The target is UPF0102 protein MED121_21795, from an unclassified Marinomonas.

Target sequence: MLKIRTFLRQLTQKKQSFNKGQLAEEAAKVFLLSQKLSMIEQNFICKLGEIDLICLDNGVIVFVEVRYRQDNSRGSAAQSIHLGKQKKVIKAAQYWLLINHKQDTPIRFDAVLFDQVIDNEHLTWLKSAF

Starting nanobody, numbered sequentially along the chain: QVKLEESGGGSVQTGGSLRLTCAASGRTFSLSVMGWFRQAPGKEREFVSGIRLIFDLPGYADSVKGRFTISRDNAKNTVDLQMNSLKPEDTAIYYCAAVDFRFLSVKLERFAYWGQGTQVTVSS

Here is the predicted structure of the unmutated complex.
Amino acid sequence: MLKIRTFLRQLTQKKQSFNKGQLAEEAAKVFLLSQKLSMIEQNFICKLGEIDLICLDNGVIVFVEVRYRQDNSRGSAAQSIHLGKQKKVIKAAQYWLLINHKQDTPIRFDAVLFDQVIDNEHLTWLKSAF
Amino acid sequence: QVKLEESGGGSVQTGGSLRLTCAASGRTFSLSVMGWFRQAPGKEREFVSGIRLIFDLPGYADSVKGRFTISRDNAKNTVDLQMNSLKPEDTAIYYCAAVDFRFLSVKLERFAYWGQGTQVTVSS
Repeated sequence: MLKIRTFLRQLTQKKQSFNKGQLAEEAAKVFLLSQKLSMIEQNFICKLGEIDLICLDNGVIVFVEVRYRQDNSRGSAAQSIHLGKQKKVIKAAQYWLLINHKQDTPIRFDAVLFDQVIDNEHLTWLKSAF
Repeated sequence: QVKLEESGGGSVQTGGSLRLTCAASGRTFSLSVMGWFRQAPGKEREFVSGIRLIFDLPGYADSVKGRFTISRDNAKNTVDLQMNSLKPEDTAIYYCAAVDFRFLSVKLERFAYWGQGTQVTVSS
């Protein structure tokens, strides 16, 4: 009985986290559009890694990592992106540049972070996060 | 940061071969391109060869195509330039250089890291 209750709670938490991740990406997209960036691509996936959002900011291609933290058990979502994730994002971005023939275009890596609530008041935009 | 150290320079006769090696140390994961430039006395620094590190994609200046081969050893963080059929016109100081991950271009202005250079002299 206790094992079943724990299991059901874990399934509910995963579903809520997955839905919150999609909401965070959409909220980040809407926010960045309001900041006069344009959207090039969403959810780019390749063997080298993944990129949540790819935007254009005044001739600069911006690769955006979106993060959401529902609880504050280990501090805020403003914590640095793990080095292993940075390496994967960088490699996926380089692959994207090659296949789109944008090798000579300036680029930037940003992060959009949501702490506890997915809205603009809980949003932190880190330009050139790495 | 990133340090680049060249080795393998020296003197050879026309038609000879040399192999240059560039060893990178420090935050090497942040590099997107490694390559070679050269500068002869009284001349501007010119691109020789470069390799985009993501898939080891080589590129060459027209003047060295077919004679020079750039290659990478990912395990050792080294890039080699095999120079065959050397000509007196190849005499120069050869510099290893690298591009930060925020660019993928092989244009001169994008190379942020430079080695000290190694002399290559090709005699008649």

All structures and binding effects described here are computed predictions, not measurements.

Would the I54E variant be preferred over the starting design for engaging the target?

Result: No, it is predicted to bind far worse. The binder's I54, in CDR2, rests against target L48 and the helix residues K91, Q94 and Y95. With glutamate there, no reliable bound pose emerges. A charge is probably costly to bury against these side chains, even with a lysine nearby. The starting design remains the running best.

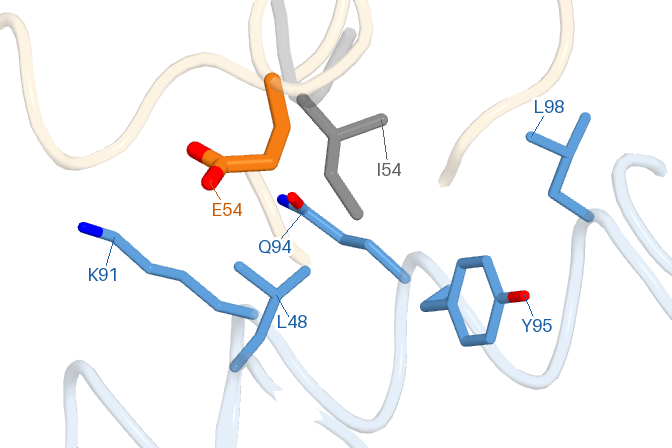
I54E beside target L48, K91, Q94, Y95 and L98, with the old side chain gray, the new one orange and target residues blue. Dashes in these pictures mark polar contacts in a single prediction; some don't hold up in repeat predictions, and the text doesn't count them.

Weaker or stronger: the binder with S32N + R102F + S105A?

Result: Much weaker, by prediction. Originally, the binder's S32 in CDR1 grazes target Q94, and R102 in CDR3 grazes target I107. S105, also in CDR3, forms a backbone hydrogen bond with target Q103 and a hydrogen bond with target D104. Alanine has no hydroxyl to offer, which may matter, but the variant cannot be docked with confidence and no single change can be blamed.

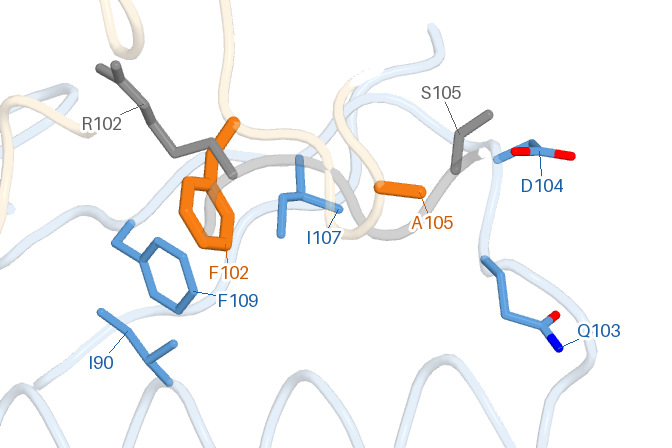
R102F and S105A with target I90, Q103, D104, I107 and F109.

Following L57F, how does the binder compare with the running best in its binding to the target?

Result: It is expected to bind comparably. The binder's L57, in CDR2, leans on target L98, whereas phenylalanine makes no lasting contact. That contact therefore seems dispensable, and the change is not kept.

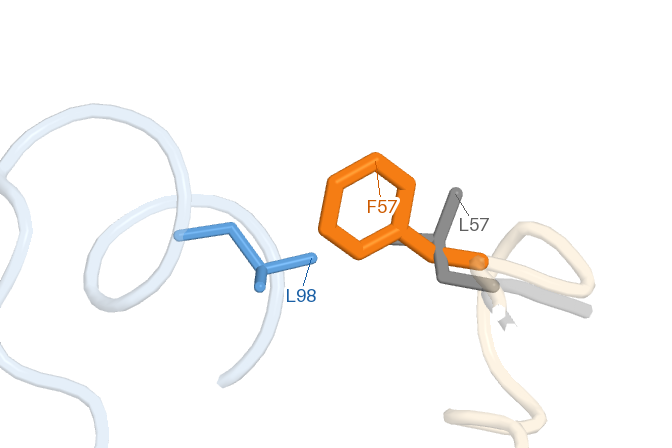
L57F near target L98.

Would the F55L variant be favored over the running best?

Result: Yes, it is predicted to bind better. The binder's F55, in CDR2, lies against target L48, Y95 and L98, while leucine retains only Y95. The contacts alone do not explain the gain, though a smaller, more flexible hydrophobic side chain may settle more easily beside the helix. F55L is carried forward.

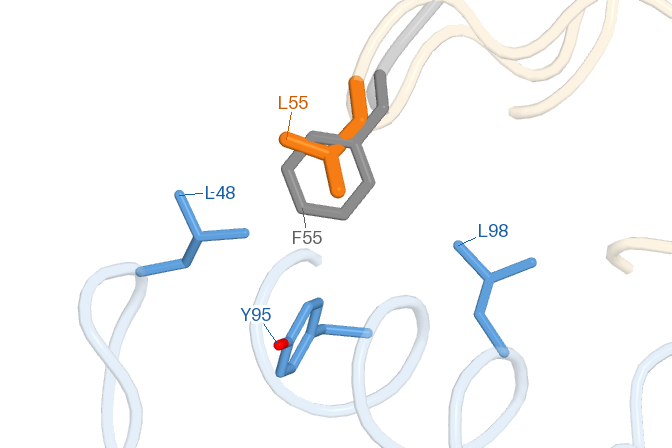
F55L with target L48, Y95 and L98.

Weaker or stronger: the binder with L108R?

Result: Neither, as modelled. At this CDR3 position, neither leucine nor arginine stays in touch with the target, which is consistent with so large a chemical difference having little effect. The running best keeps L108.

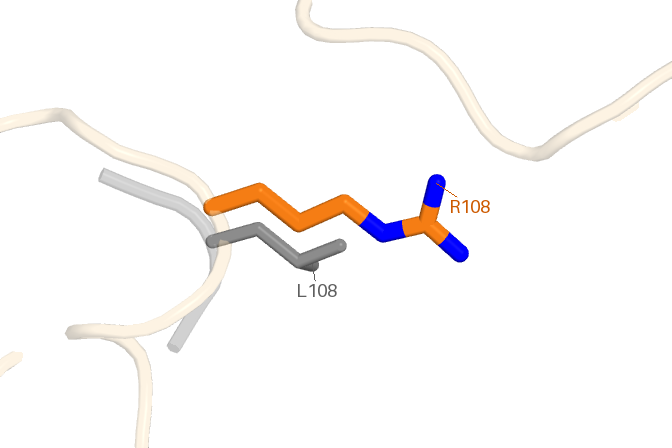
L108R, with no target residue close enough to be drawn.

Following F29K + S32D + F101T, how does the binder compare with the running best?

Result: Its computed binding is far worse. Before the changes, the binder's F29 in CDR1 contacts target L83 and K87, S32 brushes target Q94, and F101 in CDR3 nestles against target I90, F109 and F130. Afterwards, no dependable pose is found. Replacing both aromatic rings with polar groups while adding an acid plausibly weakens hydrophobic packing, although the individual effects cannot be separated.

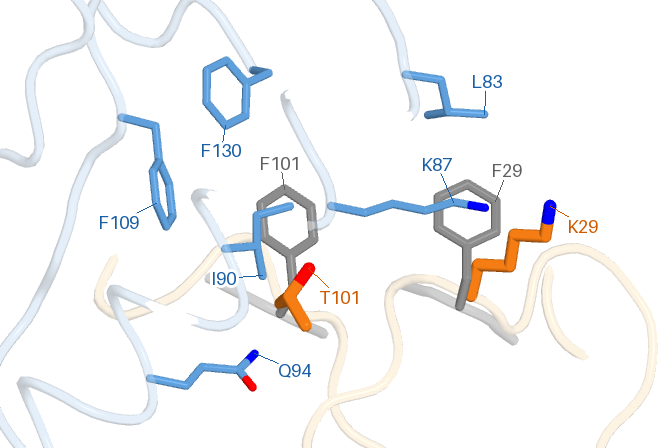
F101T and F29K, with the variant laid onto the earlier design's pose, near target L83, K87, I90, Q94, F109 and F130.

Would the D100G + F101M + L108R variant be preferred over the running best?

Result: Yes, it is predicted to bind far better. Of these CDR3 positions, only 101 holds a steady contact: methionine keeps target I90 but gives up F109 and F130. The interface also shifts elsewhere. The binder's R52 gains target L98, and L55 gains Q94 and L98, while F29 leaves target L83 and K87, and I54 leaves L48.

Glycine's flexibility and methionine's adaptable chain may let CDR3 seat differently. L108R makes little difference alone, but the credit here belongs to the combination, and all three changes join the running best.

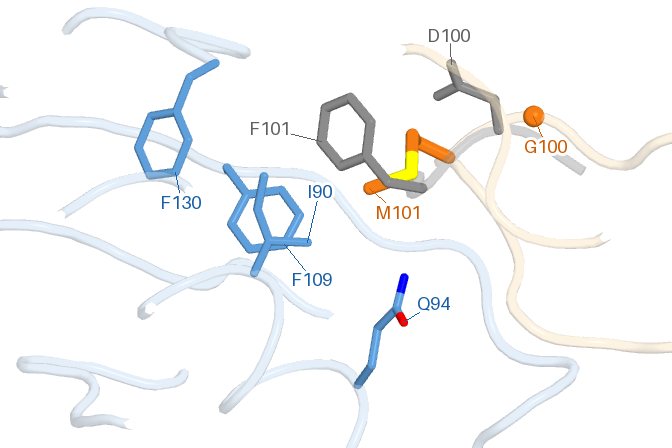
F101M and D100G with target I90, Q94, F109 and F130.

Weaker or stronger: the binder with M101K + L104I + S105T?

Result: Far weaker in the prediction. At binder position 101, lysine loses methionine's contact with target I90 and only skims I107 and F130. Isoleucine at 104 preserves leucine's contacts with target Q94, L97, L98 and Q103. Threonine at 105 keeps the backbone bond to target Q103 but loses the hydrogen bond to D104. The binder's L55 also moves from target L98 toward K91.

A charge near hydrophobic residues, the lost hydrogen bond, or branching close to the backbone could each contribute.

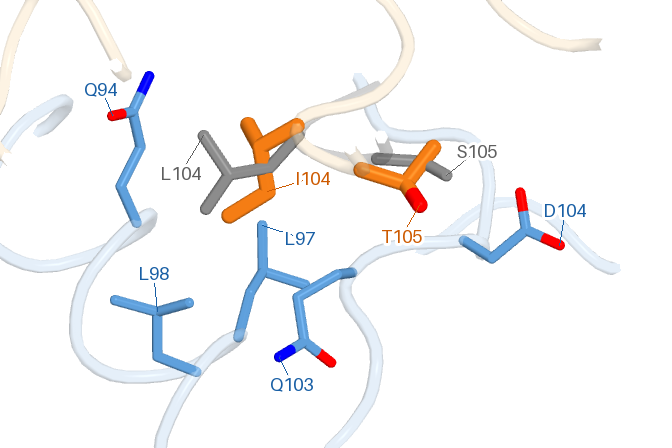
L104I and S105T with target Q94, L97, L98, Q103 and D104.

Following I54F + L104W + R110S, how does the binder compare with the running best?

Result: It is expected to bind much worse. In the running best, the binder's I54 meets target I90, K91 and Q94, and L104 sits among target Q94, L97, L98 and Q103. R110, in CDR3, forms a salt bridge with target D104. The variant yields no trustworthy pose. Larger rings may crowd the helix, and serine cannot form a salt bridge, but these possibilities are not tested apart.

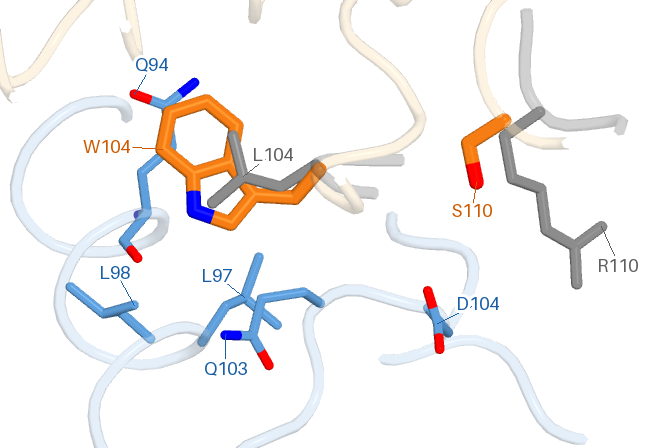
L104W and R110S with target Q94, L97, L98, Q103 and D104.

Would the F103R variant be preferred over the running best for engaging the target?

Result: No, it is modelled as binding worse. The binder's F103, in CDR3, lies along the target loop residues D104, T105 and P106. Arginine still touches D104 and P106 and adds a hydrogen bond to the D104 backbone, but loses T105. A flat ring probably covers this loop better than a flexible, charged chain does, and the new bond does not appear to compensate.

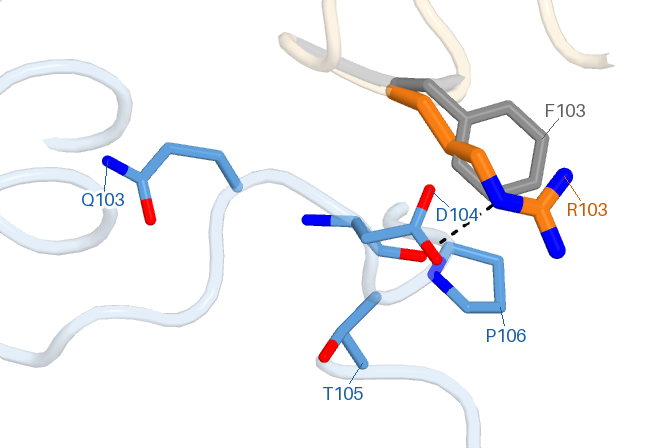
F103R with target Q103, D104, T105 and P106.

Weaker or stronger: the binder with V106F?

Result: Stronger, according to the prediction. Neither valine nor phenylalanine at this CDR3 position makes sustained contact with the target, so direct contacts do not account for the improvement. The ring might support the shape of the binder's own loop, but that is conjecture. V106F is carried forward.

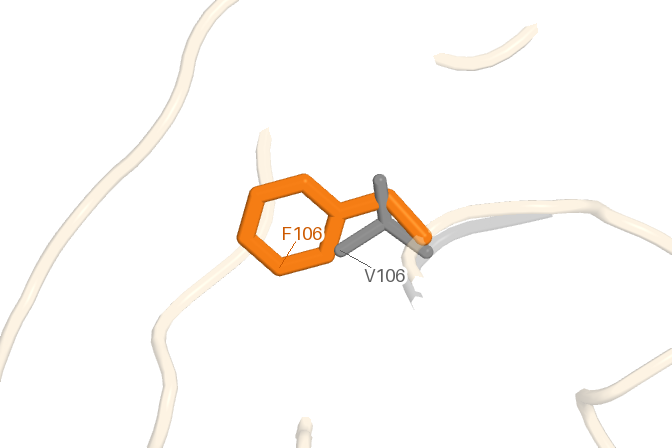
V106F, with no target residue near enough to be shown.

Following L55F + M101F + S105T, how does the binder compare with the running best?

Result: It is predicted to bind far worse. At binder position 55, leucine's contacts with target Q94 and L98 give way to phenylalanine's with L48, Y95 and L98. At 101, methionine only brushes target I90, Q94 and I107, whereas the restored ring presses against I90, F109 and F130. Threonine at 105 keeps the hydrogen bond to target D104 but loses the backbone bond to Q103.

Nearby, the binder's R52 trades target L98 for Q103, I54 trades K91 for L48 and Y95, and F103 loses D104. The rings may pull the binder into a less favorable seating, though threonine could also be responsible. Wider hydrophobic contact does not guarantee better predicted binding.

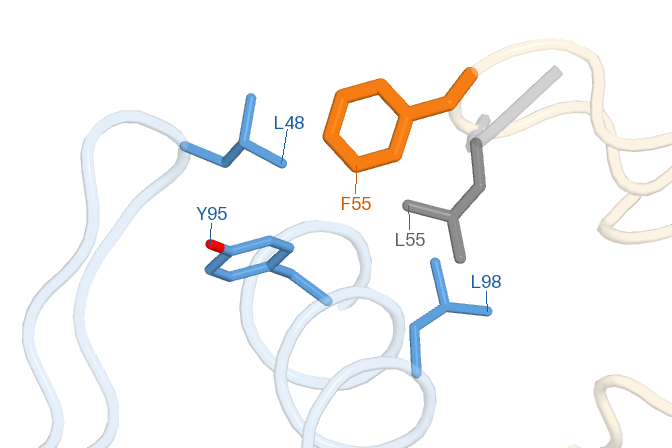
L55F, with the old binder laid onto the new pose, beside target L48, Y95 and L98.

Would the L104G variant be favored over the running best?

Result: No, its computed binding is far weaker. The binder's L104 fits against target Q94, L97, L98 and Q103, and its backbone hydrogen-bonds to that of Q103. With glycine, no convincing pose remains. Glycine could in principle make the same backbone bond, so the loss suggests that the side chain is needed to fill this site and steady the loop.

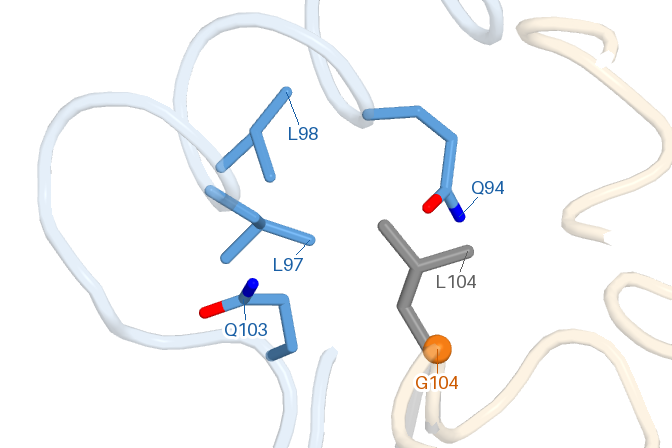
L104G with target Q94, L97, L98 and Q103.

Weaker or stronger: the binder with L104F?

Result: Much weaker, as modelled. Phenylalanine touches the same target residues as leucine and keeps the backbone bond to Q103. Its neighbors shift, however: the binder's S105 loses its own backbone bond to target Q103, and L55 moves from target L98 to K91. Taken with the glycine variant, this suggests a site that needs filling but has little room for a ring.

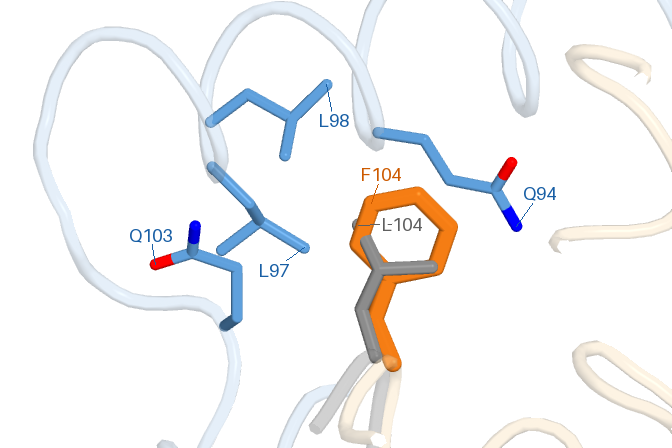
L104F with target Q94, L97, L98 and Q103.

Following L57M + R102Y + L104F, how does the binder compare with the running best?

Result: It is expected to bind far worse. In the running best, the binder's L57 only grazes target L98, R102 makes a backbone hydrogen bond with the target strand residue I107, and L104 occupies its site by the helix. The variant has no reliable pose. Since L104F alone is strongly unfavorable, it may suffice to explain this, leaving the effects of L57M and R102Y unknown.

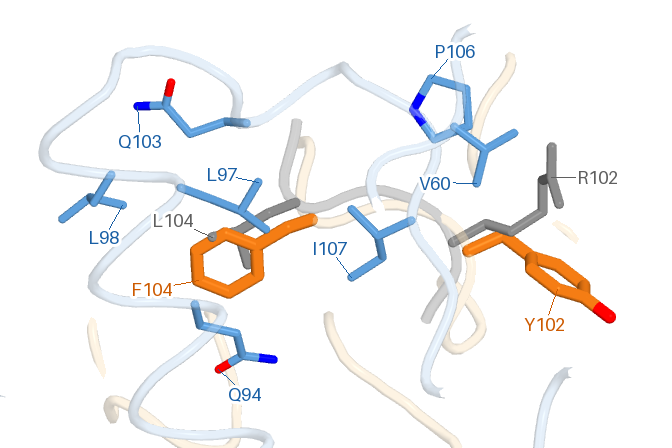
L104F and R102Y with target V60, Q94, L97, L98, Q103, P106 and I107.

Would the R102Y + F103I + L104F variant be preferred over the running best?

Result: No, it is predicted to bind much worse. These consecutive CDR3 positions normally supply the backbone bond to target I107, the ring against target D104, T105 and P106, and the leucine beside the helix. With all three altered, the binder cannot be placed confidently. L104F is again a likely contributor, so little can be concluded about the other changes.

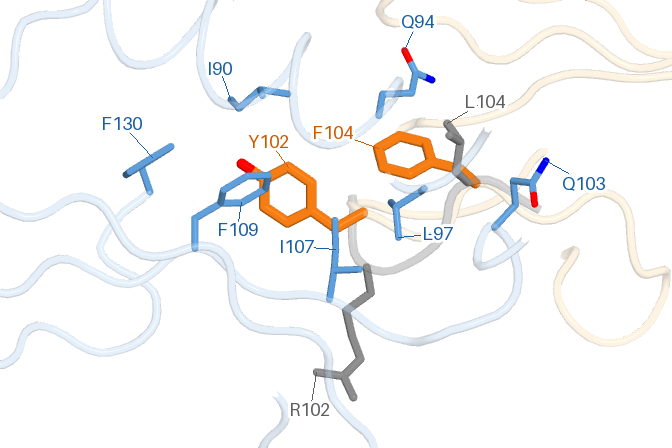
L104F and R102Y with target I90, Q94, L97, Q103, I107, F109 and F130.

Weaker or stronger: the binder with L55V?

Result: Far weaker, by prediction. The binder's L55 rests on target Q94 and L98, while valine makes only glancing contact with L48, K91, Q94 and L98. Valine is probably too short to reach the helix properly. As leucine also outperforms phenylalanine here, an intermediate size appears to fit best.

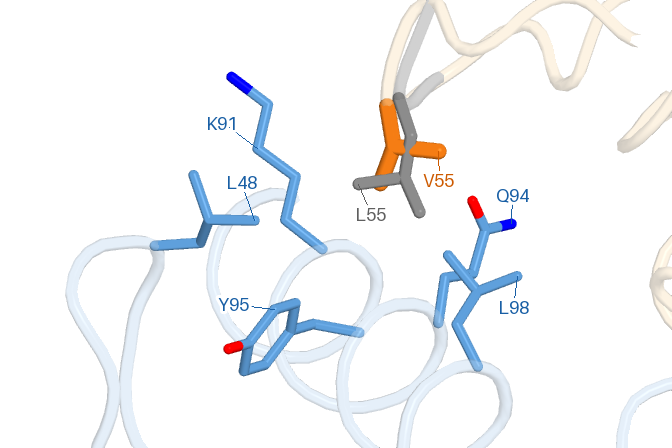
L55V with target L48, K91, Q94, Y95 and L98.

The best design overall carries F55L + D100G + F101M + V106F + L108R. It is predicted to bind far better than the starting nanobody, with a confidently modelled interface.

Final sequence: QVKLEESGGGSVQTGGSLRLTCAASGRTFSLSVMGWFRQAPGKEREFVSGIRLILDLPGYADSVKGRFTISRDNAKNTVDLQMNSLKPEDTAIYYCAAVGMRFLSFKRERFAYWGQGTQVTVSS

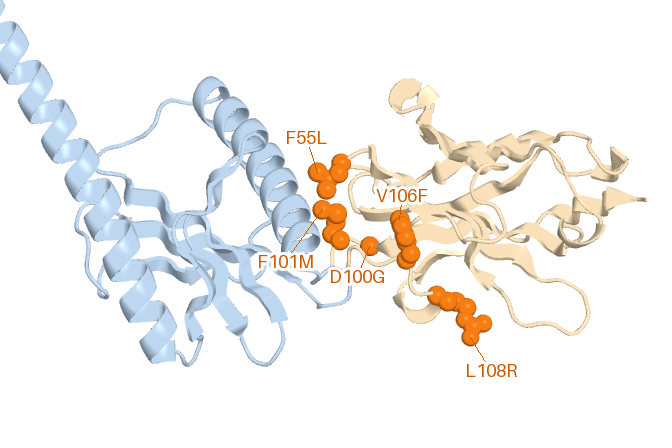
The whole final complex, with the target pale blue, the binder pale orange and side chains that differ from the start as orange spheres.

Against the target helix bearing K91, Q94, L97 and L98, the predictions favor closely sized aliphatic side chains: isoleucine at binder position 54 and leucine at 55 and 104, with R52 also leaning on target L98. Along the target stretch from Q103 to I107, they favor a CDR3 that makes backbone hydrogen bonds through R102, L104 and S105 and lays the F103 ring over the loop. Target D104 is met by a hydrogen bond from the binder's S105 and salt bridges from K107 and R110, although these polar contacts are never tested alone. Phenylalanine at binder position 106 is favored despite lacking steady target contact, as is G100 + M101 + R108 as a set.

The predictions argue against glutamate at binder position 54, arginine at 103, valine or phenylalanine at 55, and glycine or phenylalanine at 104. Every variant that replaces S105 also fares poorly, though always alongside other changes. Above all, they favor side chains that fit the helix while preserving the backbone bonds of CDR3 over those that merely add bulk.